User: How can an antibody grip a surface where greasy strand residues lie beside charged helix and loop residues? The target is a DUF424 family protein from the DPANN group, and the binder is an Fv.

Target: MVAVADKELIGKKFKFRNTDFFVNPRFYKGRSASEKEIIVLLKSAVSMNLVGAKSVACGKSSGAISDENILMISKKVPHAQAIVMQI

Starting Fv: VH: QVQLVQSGAEVKKPGASVKVSCKASGYTGFIPLMHWVRQAPGQGLEWMGEIILMLGKNNYNEKFKSRVTMTRDTSTSTVYMELSSLRSEDTAVYYCARYGPKQALDLWGQGTTVTVSS VL: DIQMTQSPSSLSASVGDRVTITCRASQGIDDDLAWYQQKPGKAPKLLIYSASKLHTGVPSRFSGSGSGTDFTFTISSLQPEDIATYYCQQYKEIPFTFGQGTKLEIK

Predicted starting complex, target first:
């Protein structure tokens, strides 16, 4: 599992329907990385969990995420997940 | 081309259950959220609930909450809606519909006719 | 629950006419409103989302306006293929709710 969130979203909570969506620092905790570094990491990931416009854009650039896979948890915050089949 | 393909028509007796499937084809990943909407003959559209596949949560319309279950099979990209304790007023066409990136129901299955009769 | 009231319930118009359908929410829903077209025996088809935005591939003769509680759907010049039932739907909060529908017929 590769978990990536936009830095400014870490620790924030969003209401989506009757569900609290928490950008949990323990789950998305890690070092800062450039978009290029993240795209490379996601190309080899078995699974991914992405929150925020920059993070989801990296997922799209990696080829694992398309528009049909994106859930808008608020008007400005996309969320996407993928599981990549292993050969 | 992304499509939602539903299971075939069903005829049931009162008190039985029905399980309608909705398979997403042409997707390259997970569908984040699926809705179920029904339409009785000559009537309008009625929202039954949703399965938020990405968050592992379900929200049901209170009208159906005691009788409806929505589930998924990740390996086949299929979602299911099961309605139990069927009554004649449950006779309807049942649709699955995608909540798309534009936050509206932009892709609908073809519908599954469920007829409940003695 | 948010109730959606459509007006009129049915409408008869001629090809080329301007057609207007209204939808009223029982409480404010911002612009979280969609319009659907349903032809007999078919699934509904999204026309308009966010009250006024055209869905991809929808002809420009279709339009929507409004915010809050009062919404309008317009066909600027009615075409024969526009015979259908039209539904508004709020998606501000669950349970999502639809208007009762407006059946549009050609004179």
């Amino acid at each position: 599992m590769v978990a990536v969130a936009d830095k400014e979203l870490i620790g924030k909570k969003f209401k989506f329907r009757n569900t609290d969506f928490f950008v949990n620092p323990r789950f998305y905790k890690g070092r800062s990385a450039s978009e290029k570094e993240i795209i490379v990491l996601l190309k080899s990931a078995v699974s991914m969990n992405l929150v925020g416009a920059k993070s989801v854009a990296c997922g799209k650039s990696s080829g694992a995420i398309s528009d049909e896979n994106i859930l808008m948890i608020s008007k400005k915050v996309p969320h996407a997940q993928a599981i990549v089949m292993q050969i | 081309q992304v499509q939602l393909v539903q299971s075939g028509a069903e005829v049931k007796k009162p008190g039985a259950s029905v399980k309608v499937s909705c398979k997403a084809s042409g997707y390259t990943g997970f569908i984040p959220l699926m809705h179920w909407v029904r339409q009785a003959p000559g009537q309008g559209l009625e929202w039954m609930g949703e399965i938020i596949l990405m968050l592992g949560k379900n929200n049901y319309n209170e009208k159906f909450k005691s009788r409806v279950t929505m589930t998924r099979d990740t390996s086949t990209s299929t979602v299911y809606m099961e309605l139990s304790s069927l009554r004649s007023e449950d006779t309807a066409v049942y649709y699955c519909a995608r909540y798309g990136p534009k936050q509206a129901l932009d892709l609908w299955g073809q519908g599954t006719t469920v007829t409940v009769s003695s | 629950d948010i109730q959606m009231t459509q007006s009129p319930s049915s409408l008869s118009a001629s090809v080329g006419d301007r057609v207007t359908i209204t939808c009223r929410a029982s409480q404010g829903i911002d612009d979280d409103l969609a319009w659907y077209q349903q032809k007999p025996g078919k699934a509904p088809k999204l026309l308009i989302y966010s009250a006024s935005k055209l869905h991809t591939g929808v002809p420009s003769r279709f339009s929507g306006s409004g915010s809050g509680t009062d919404f309008t759907f317009t066909i600027s010049s009615l075409q024969p293929e526009d015979i259908a039932t039209y539904y508004c739907q709020q998606y501000k909060e669950i349970p999502f709710t639809f208007g009762q529908g407006t059946k549009l017929e050609i004179k």

Model: It has to cover nonpolar side chains without burying unpaired charges. The site includes F16, F21 and L71 on strands, D67, E68 and N69 in a helix, and R17 and K75 in loops. Target residues carry no prefix, H: and L: mark the heavy and light chains, and numbering is sequential along each. Every structure and outcome here is computed, not measured.

User: With the starting Fv as the reference, what do H:G29S, H:E50N and H:Y99W do?

Model: They are predicted to destabilize the complex severely, leaving no reliable pose. H:G29 only grazes N69, but H:E50 in CDR-H2 forms a salt bridge with R17, and H:Y99 in CDR-H3 lies against R17 and L71. Neutral asparagine and bulky tryptophan could each upset the arginine's surroundings.

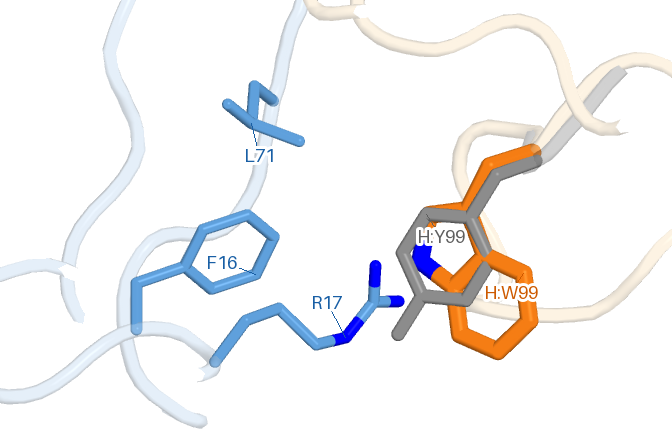
H:Y99W, overlaid on the reference pose near F16, R17 and L71, with the old side chain gray, the new one orange and target residues blue. Each close-up shows one of several predicted models, with close polar atoms joined by dashes; the discussion ignores those that don't recur across predictions.

User: And H:L33E with H:L55F?

Model: This step is expected to reduce affinity sharply, with no dependable pose. H:L33 in CDR-H1 rests on F16 and L71, where a carboxylate would probably be costly to bury. H:L55 in CDR-H2 meets F21, and a ring may fit poorly there.

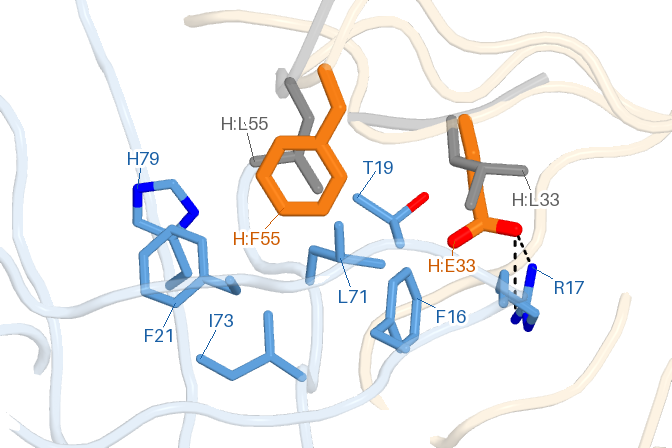
H:L55F and H:L33E near F16, F21 and L71.

User: What about H:F30L, H:K57M and H:P101I?

Model: These are expected to enhance affinity, and become the reference. H:I101 in CDR-H3 keeps proline's contact with D67 and adds I70 and M72, plausibly a useful nonpolar gain. H:M57 still touches T19, now without a charge. H:L30 keeps the backbone hydrogen bond to N69 but gives up A82 and I83. No swap earns the credit alone.

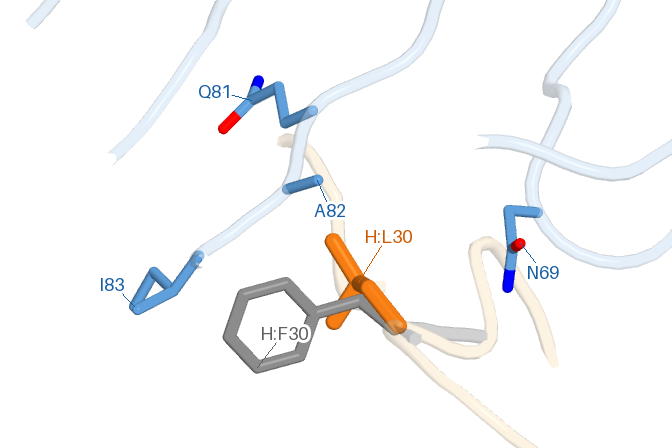
H:F30L near N69, Q81, A82 and I83.

User: How do H:L33G and H:Q103M fare?

Model: The pair is predicted to stabilize the complex and is carried forward. Glutamine at H:103 in CDR-H3 touches only M72, while methionine also reaches S74 and K75; its flexible, nonpolar chain may suit both M72 and the lysine's hydrocarbon stem. Glycine surrenders the H:33 contact with L71, but H:I52 picks that residue up.

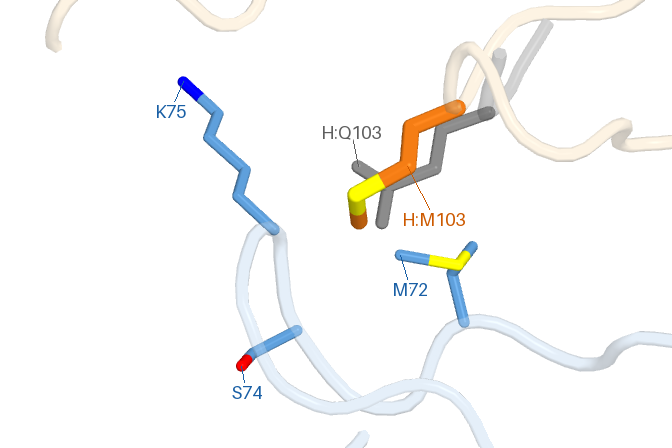
H:Q103M near M72, S74 and K75.

User: What happens with H:Y27H, H:L55Y and H:R98N?

Model: They are expected to hurt, so the reference stands. H:Y55 retains leucine's contacts with F16, F21 and L71 and adds a hydrogen bond to H79. However, H:M54 loses its backbone hydrogen bond to Q81, and H:I52 leaves L71, perhaps displaced by the ring. Both H:27 in CDR-H1 and H:98 in CDR-H3 lose touch with E68.

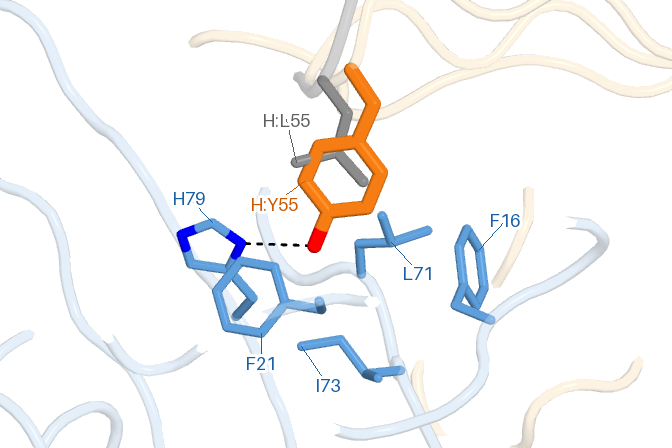
H:L55Y near F16, F21, L71 and H79.

User: And H:G29N, H:L30Y and H:P32L, all in CDR-H1?

Model: A large drop in affinity is predicted. H:N29 and H:Y30 form hydrogen bonds to the backbone of I83 and Q81, respectively, but the backbone bonds from H:T28 and H:L30 to N69 vanish. H:L32 covers N69, I70 and L71 as proline does, yet misses E68. Proline's rigidity may be what holds this loop against the helix.

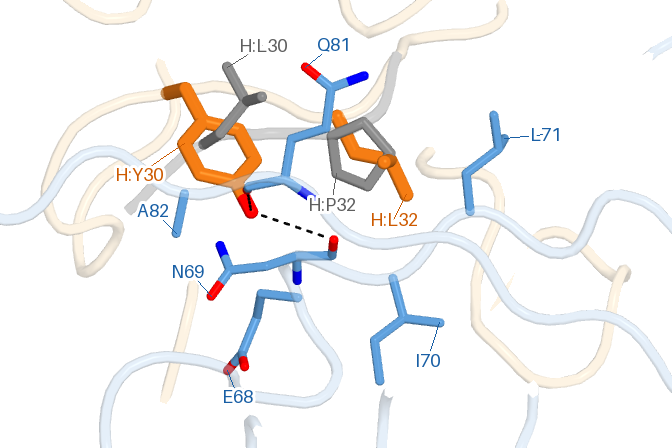
H:P32L and H:L30Y near E68, N69, L71 and Q81.

User: What if H:L30Y comes with H:P32Y?

Model: That is predicted to destabilize the complex greatly. H:Y32 touches E68 and N69 and bonds to the Q81 backbone, but abandons I70 and L71. H:Y30 merely brushes E68, and the backbone bonds to N69 are again lost. New polar contacts seem poor compensation for proline's nonpolar fit, though H:L30Y is shared with the previous step.

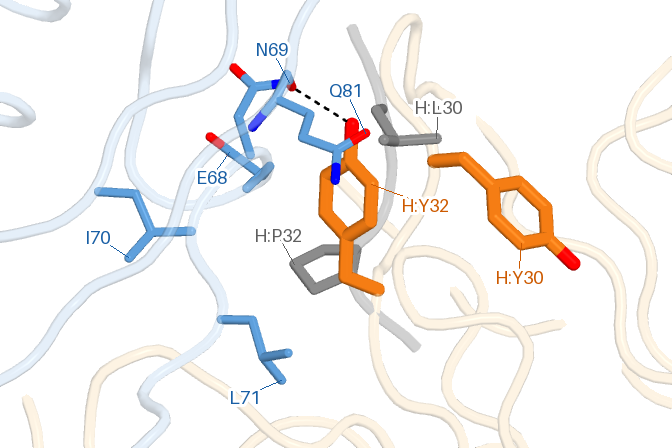
H:P32Y and H:L30Y near N69, I70, L71 and Q81.

User: What of H:Y99R, H:I101K and L:I94M?

Model: They are expected to hurt badly, and the pose becomes uncertain. H:Y99 now just skims R17, so arginine could bring like charges together. Lysine might pair with D67, but puts a charge where H:I101 covers I70. L:I94 in CDR-L3 touches R17 and N18, and methionine's effect there is unknown.

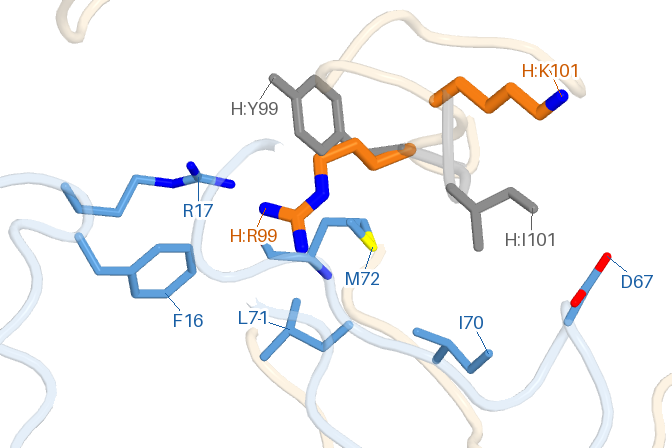
H:Y99R and H:I101K, overlaid on the reference pose near R17, D67 and I70.

User: How about H:E50A and H:L55M?

Model: Predicted affinity falls steeply, with no trustworthy pose. Alanine cannot keep the salt bridge to R17, which is the likelier cause, although methionine also replaces a leucine seated on F16, F21 and L71.

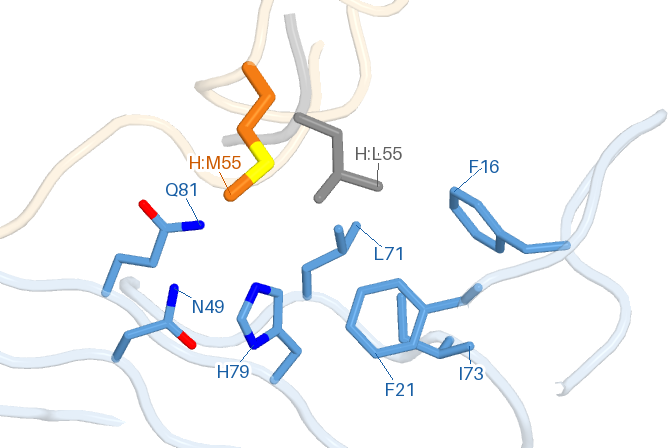
H:L55M, overlaid on the reference pose near F16, F21 and L71.

User: And H:E50I with H:I52L?

Model: These too are expected to reduce affinity heavily and leave the pose unresolved. Isoleucine offers R17 bulk but no countercharge, while leucine shifts the branching of the CDR-H2 side chain touching F16 and L71. Polar, small and greasy replacements for H:E50 all accompany a lost pose, suggesting that its charge matters.

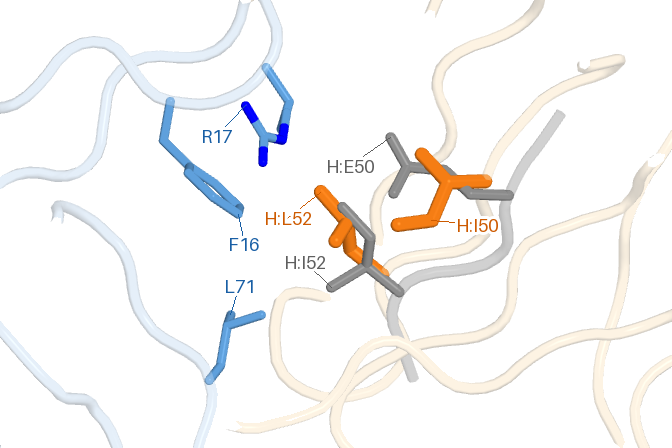
H:I52L and H:E50I near F16, R17 and L71.

User: What do H:I31F, H:L53T and L:Y91S do?

Model: They are expected to help, and form the new reference. None of the old residues contacts the target steadily, and of the new ones only H:F31 does, lying against E68. Nearby, H:Y27 gains a hydrogen bond to N69 as the backbone bonds from H:T28 and H:L30 disappear, so those are evidently replaceable. H:M57 reaches F16 and L:F96 regains R17. The threonine and serine could contribute indirectly.

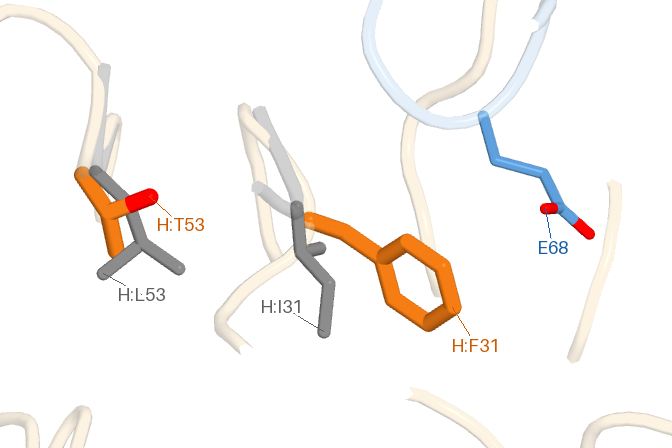
H:I31F and H:L53T, with target E68.

User: What about H:L55F and H:I101P?

Model: The complex is predicted to be far less stable. H:F55 adds I73 and H79, but H:I52 loses L71, H:M57 loses F16 and H:M54 loses its bond to Q81. As with tyrosine, the ring seems to gain contacts at its neighbors' expense. Restoring proline at H:101 also forfeits M72.

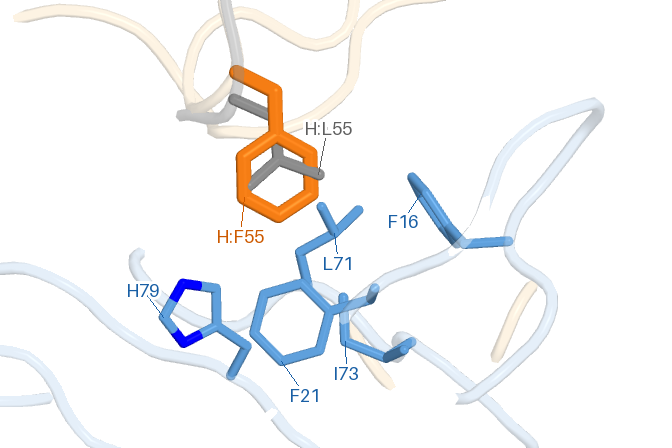
H:L55F near F16, F21, L71, I73 and H79.

User: And H:R98Q with L:F96L?

Model: This pair is expected to reduce affinity. H:R98 forms a salt bridge with E68 in the current reference, whereas neutral glutamine hardly reaches it. H:F31 also leaves E68 and H:Y27 loses its bond to N69, so the arginine may organize this cluster. In CDR-L3, leucine drops the contact that L:F96 makes with R17.

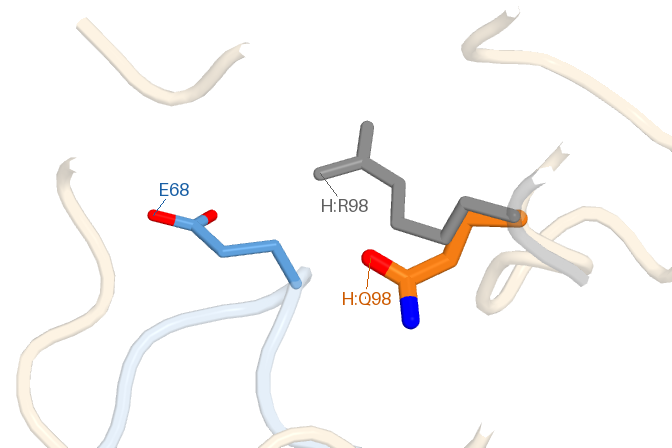
H:R98Q beside E68.

User: How do H:Y99S, L:D30G and L:I94F turn out?

Model: They are expected to hurt greatly, with no credible pose. L:I94 touches N18, while H:Y99 and L:D30 only graze R17 and K75, so the contacts explain little. Every swap at H:99 coincides with a lost pose, hinting that tyrosine supports the loop's shape.

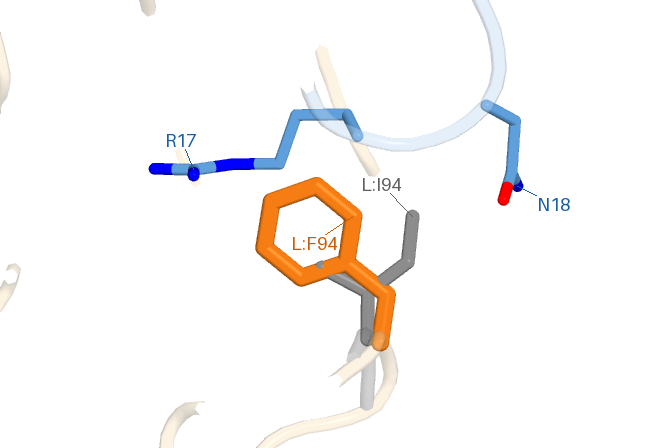
L:I94F, overlaid on the reference pose near R17 and N18.

User: What about H:L55M with L:D31Y?

Model: The step is predicted to destabilize the complex. Methionine keeps F16 and F21 but trades L71 for I73. In CDR-L1, tyrosine lies against K75 without aspartate's salt bridge, and H:M103 loses K75. Either change could account for the decline.

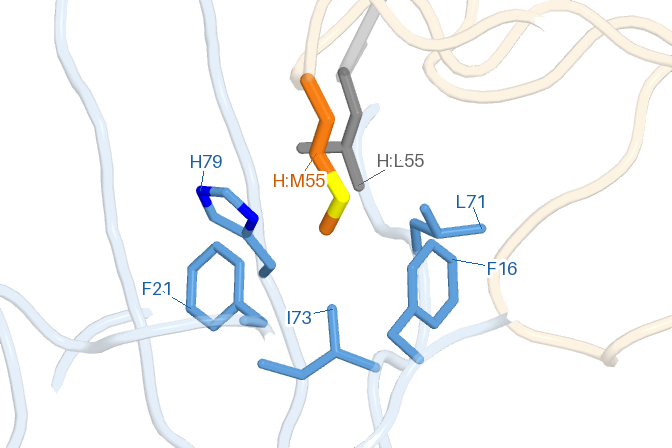
H:L55M near F16, F21, L71 and I73.

User: And H:P32A, H:M103Q and L:H55Y?

Model: Lower affinity is expected. Alanine keeps N69 and adds a backbone hydrogen bond with E68, but lets go of I70 and L71. Glutamine at H:103 retains M72 and loses K75, so reduced nonpolar coverage is a plausible cause. L:55 in CDR-L2 has no steady contact as either residue.

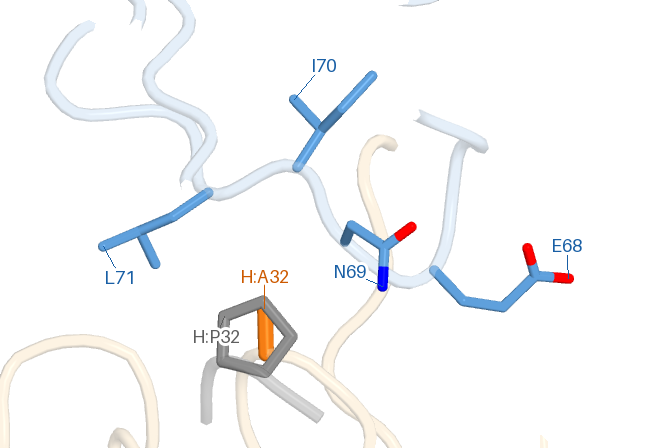
H:P32A near E68, N69, I70 and L71.

User: What happens with H:F31R, H:I101Q and L:D32W?

Model: They are predicted to destabilize the complex substantially. H:R31 finds no lasting partner despite the nearby acid, and the bridge from H:R98 to E68 breaks. Tryptophan replaces the L:D32 salt bridge to K75 with simple packing. H:Q101 hydrogen-bonds to D67 but sets a polar group against I70 and M72. The lost charge pairs probably outweigh that bond.

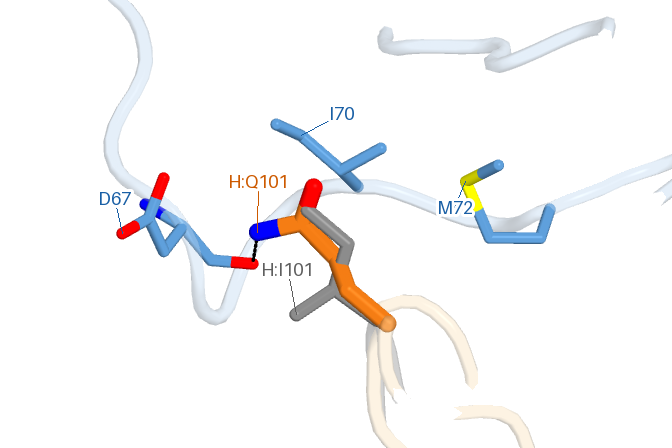
H:I101Q near D67, I70 and M72.

User: And H:L55I with H:R98G?

Model: These are expected to hurt severely. Isoleucine keeps F16 and L71 but misses F21. Glycine removes the E68 salt bridge and may loosen CDR-H3. As with glutamine at H:98, the H:F31 contact with E68 and the H:Y27 bond to N69 go too, and a new touch from H:V2 on E68 apparently cannot compensate.

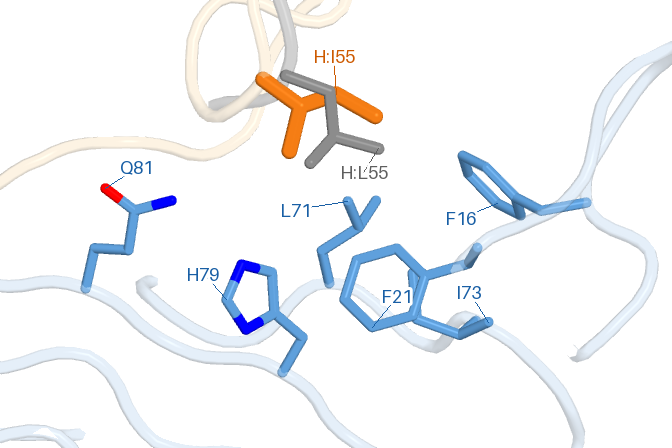
H:L55I near F16, F21 and L71.

User: Which design is best overall?

Model: It carries H:F30L, H:I31F, H:L33G, H:L53T, H:K57M, H:P101I, H:Q103M and L:Y91S. It is predicted to be far better than the start, with a confidently modelled interface.

Final Fv: VH: QVQLVQSGAEVKKPGASVKVSCKASGYTGLFPGMHWVRQAPGQGLEWMGEIITMLGMNNYNEKFKSRVTMTRDTSTSTVYMELSSLRSEDTAVYYCARYGIKMALDLWGQGTTVTVSS VL: DIQMTQSPSSLSASVGDRVTITCRASQGIDDDLAWYQQKPGKAPKLLIYSASKLHTGVPSRFSGSGSGTDFTFTISSLQPEDIATYYCQQSKEIPFTFGQGTKLEIK

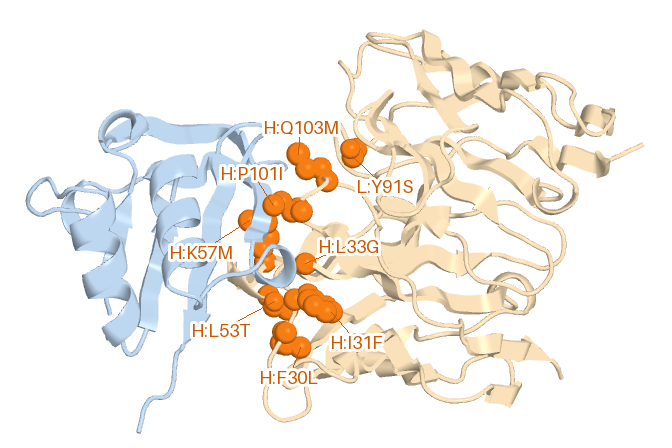
The whole final complex, with the target pale blue, the binder pale orange and side chains that differ from the start as orange spheres.

User: What does this target want from a binder?

Model: The predictions favor a fitted nonpolar center with paired charges around it, though swaps always come in groups, so individual roles are inferred. H:I52, H:M54, H:L55 and H:M57 cover the strand surface around F16, F21 and L71, with leucine the preferred shape at H:55. Proline at H:32, isoleucine at H:101 and methionine at H:103 extend that coverage over I70 and M72.

R17 calls for an acid at H:50, with L:F96 alongside and tyrosine kept at H:99. K75 favors acids at L:31 and L:32, and E68 favors arginine at H:98 with aromatics at H:27 and H:31. The predictions argue against neutralizing those salt bridges, putting rings at H:55, replacing H:P32, or trading nonpolar fit for an extra hydrogen bond.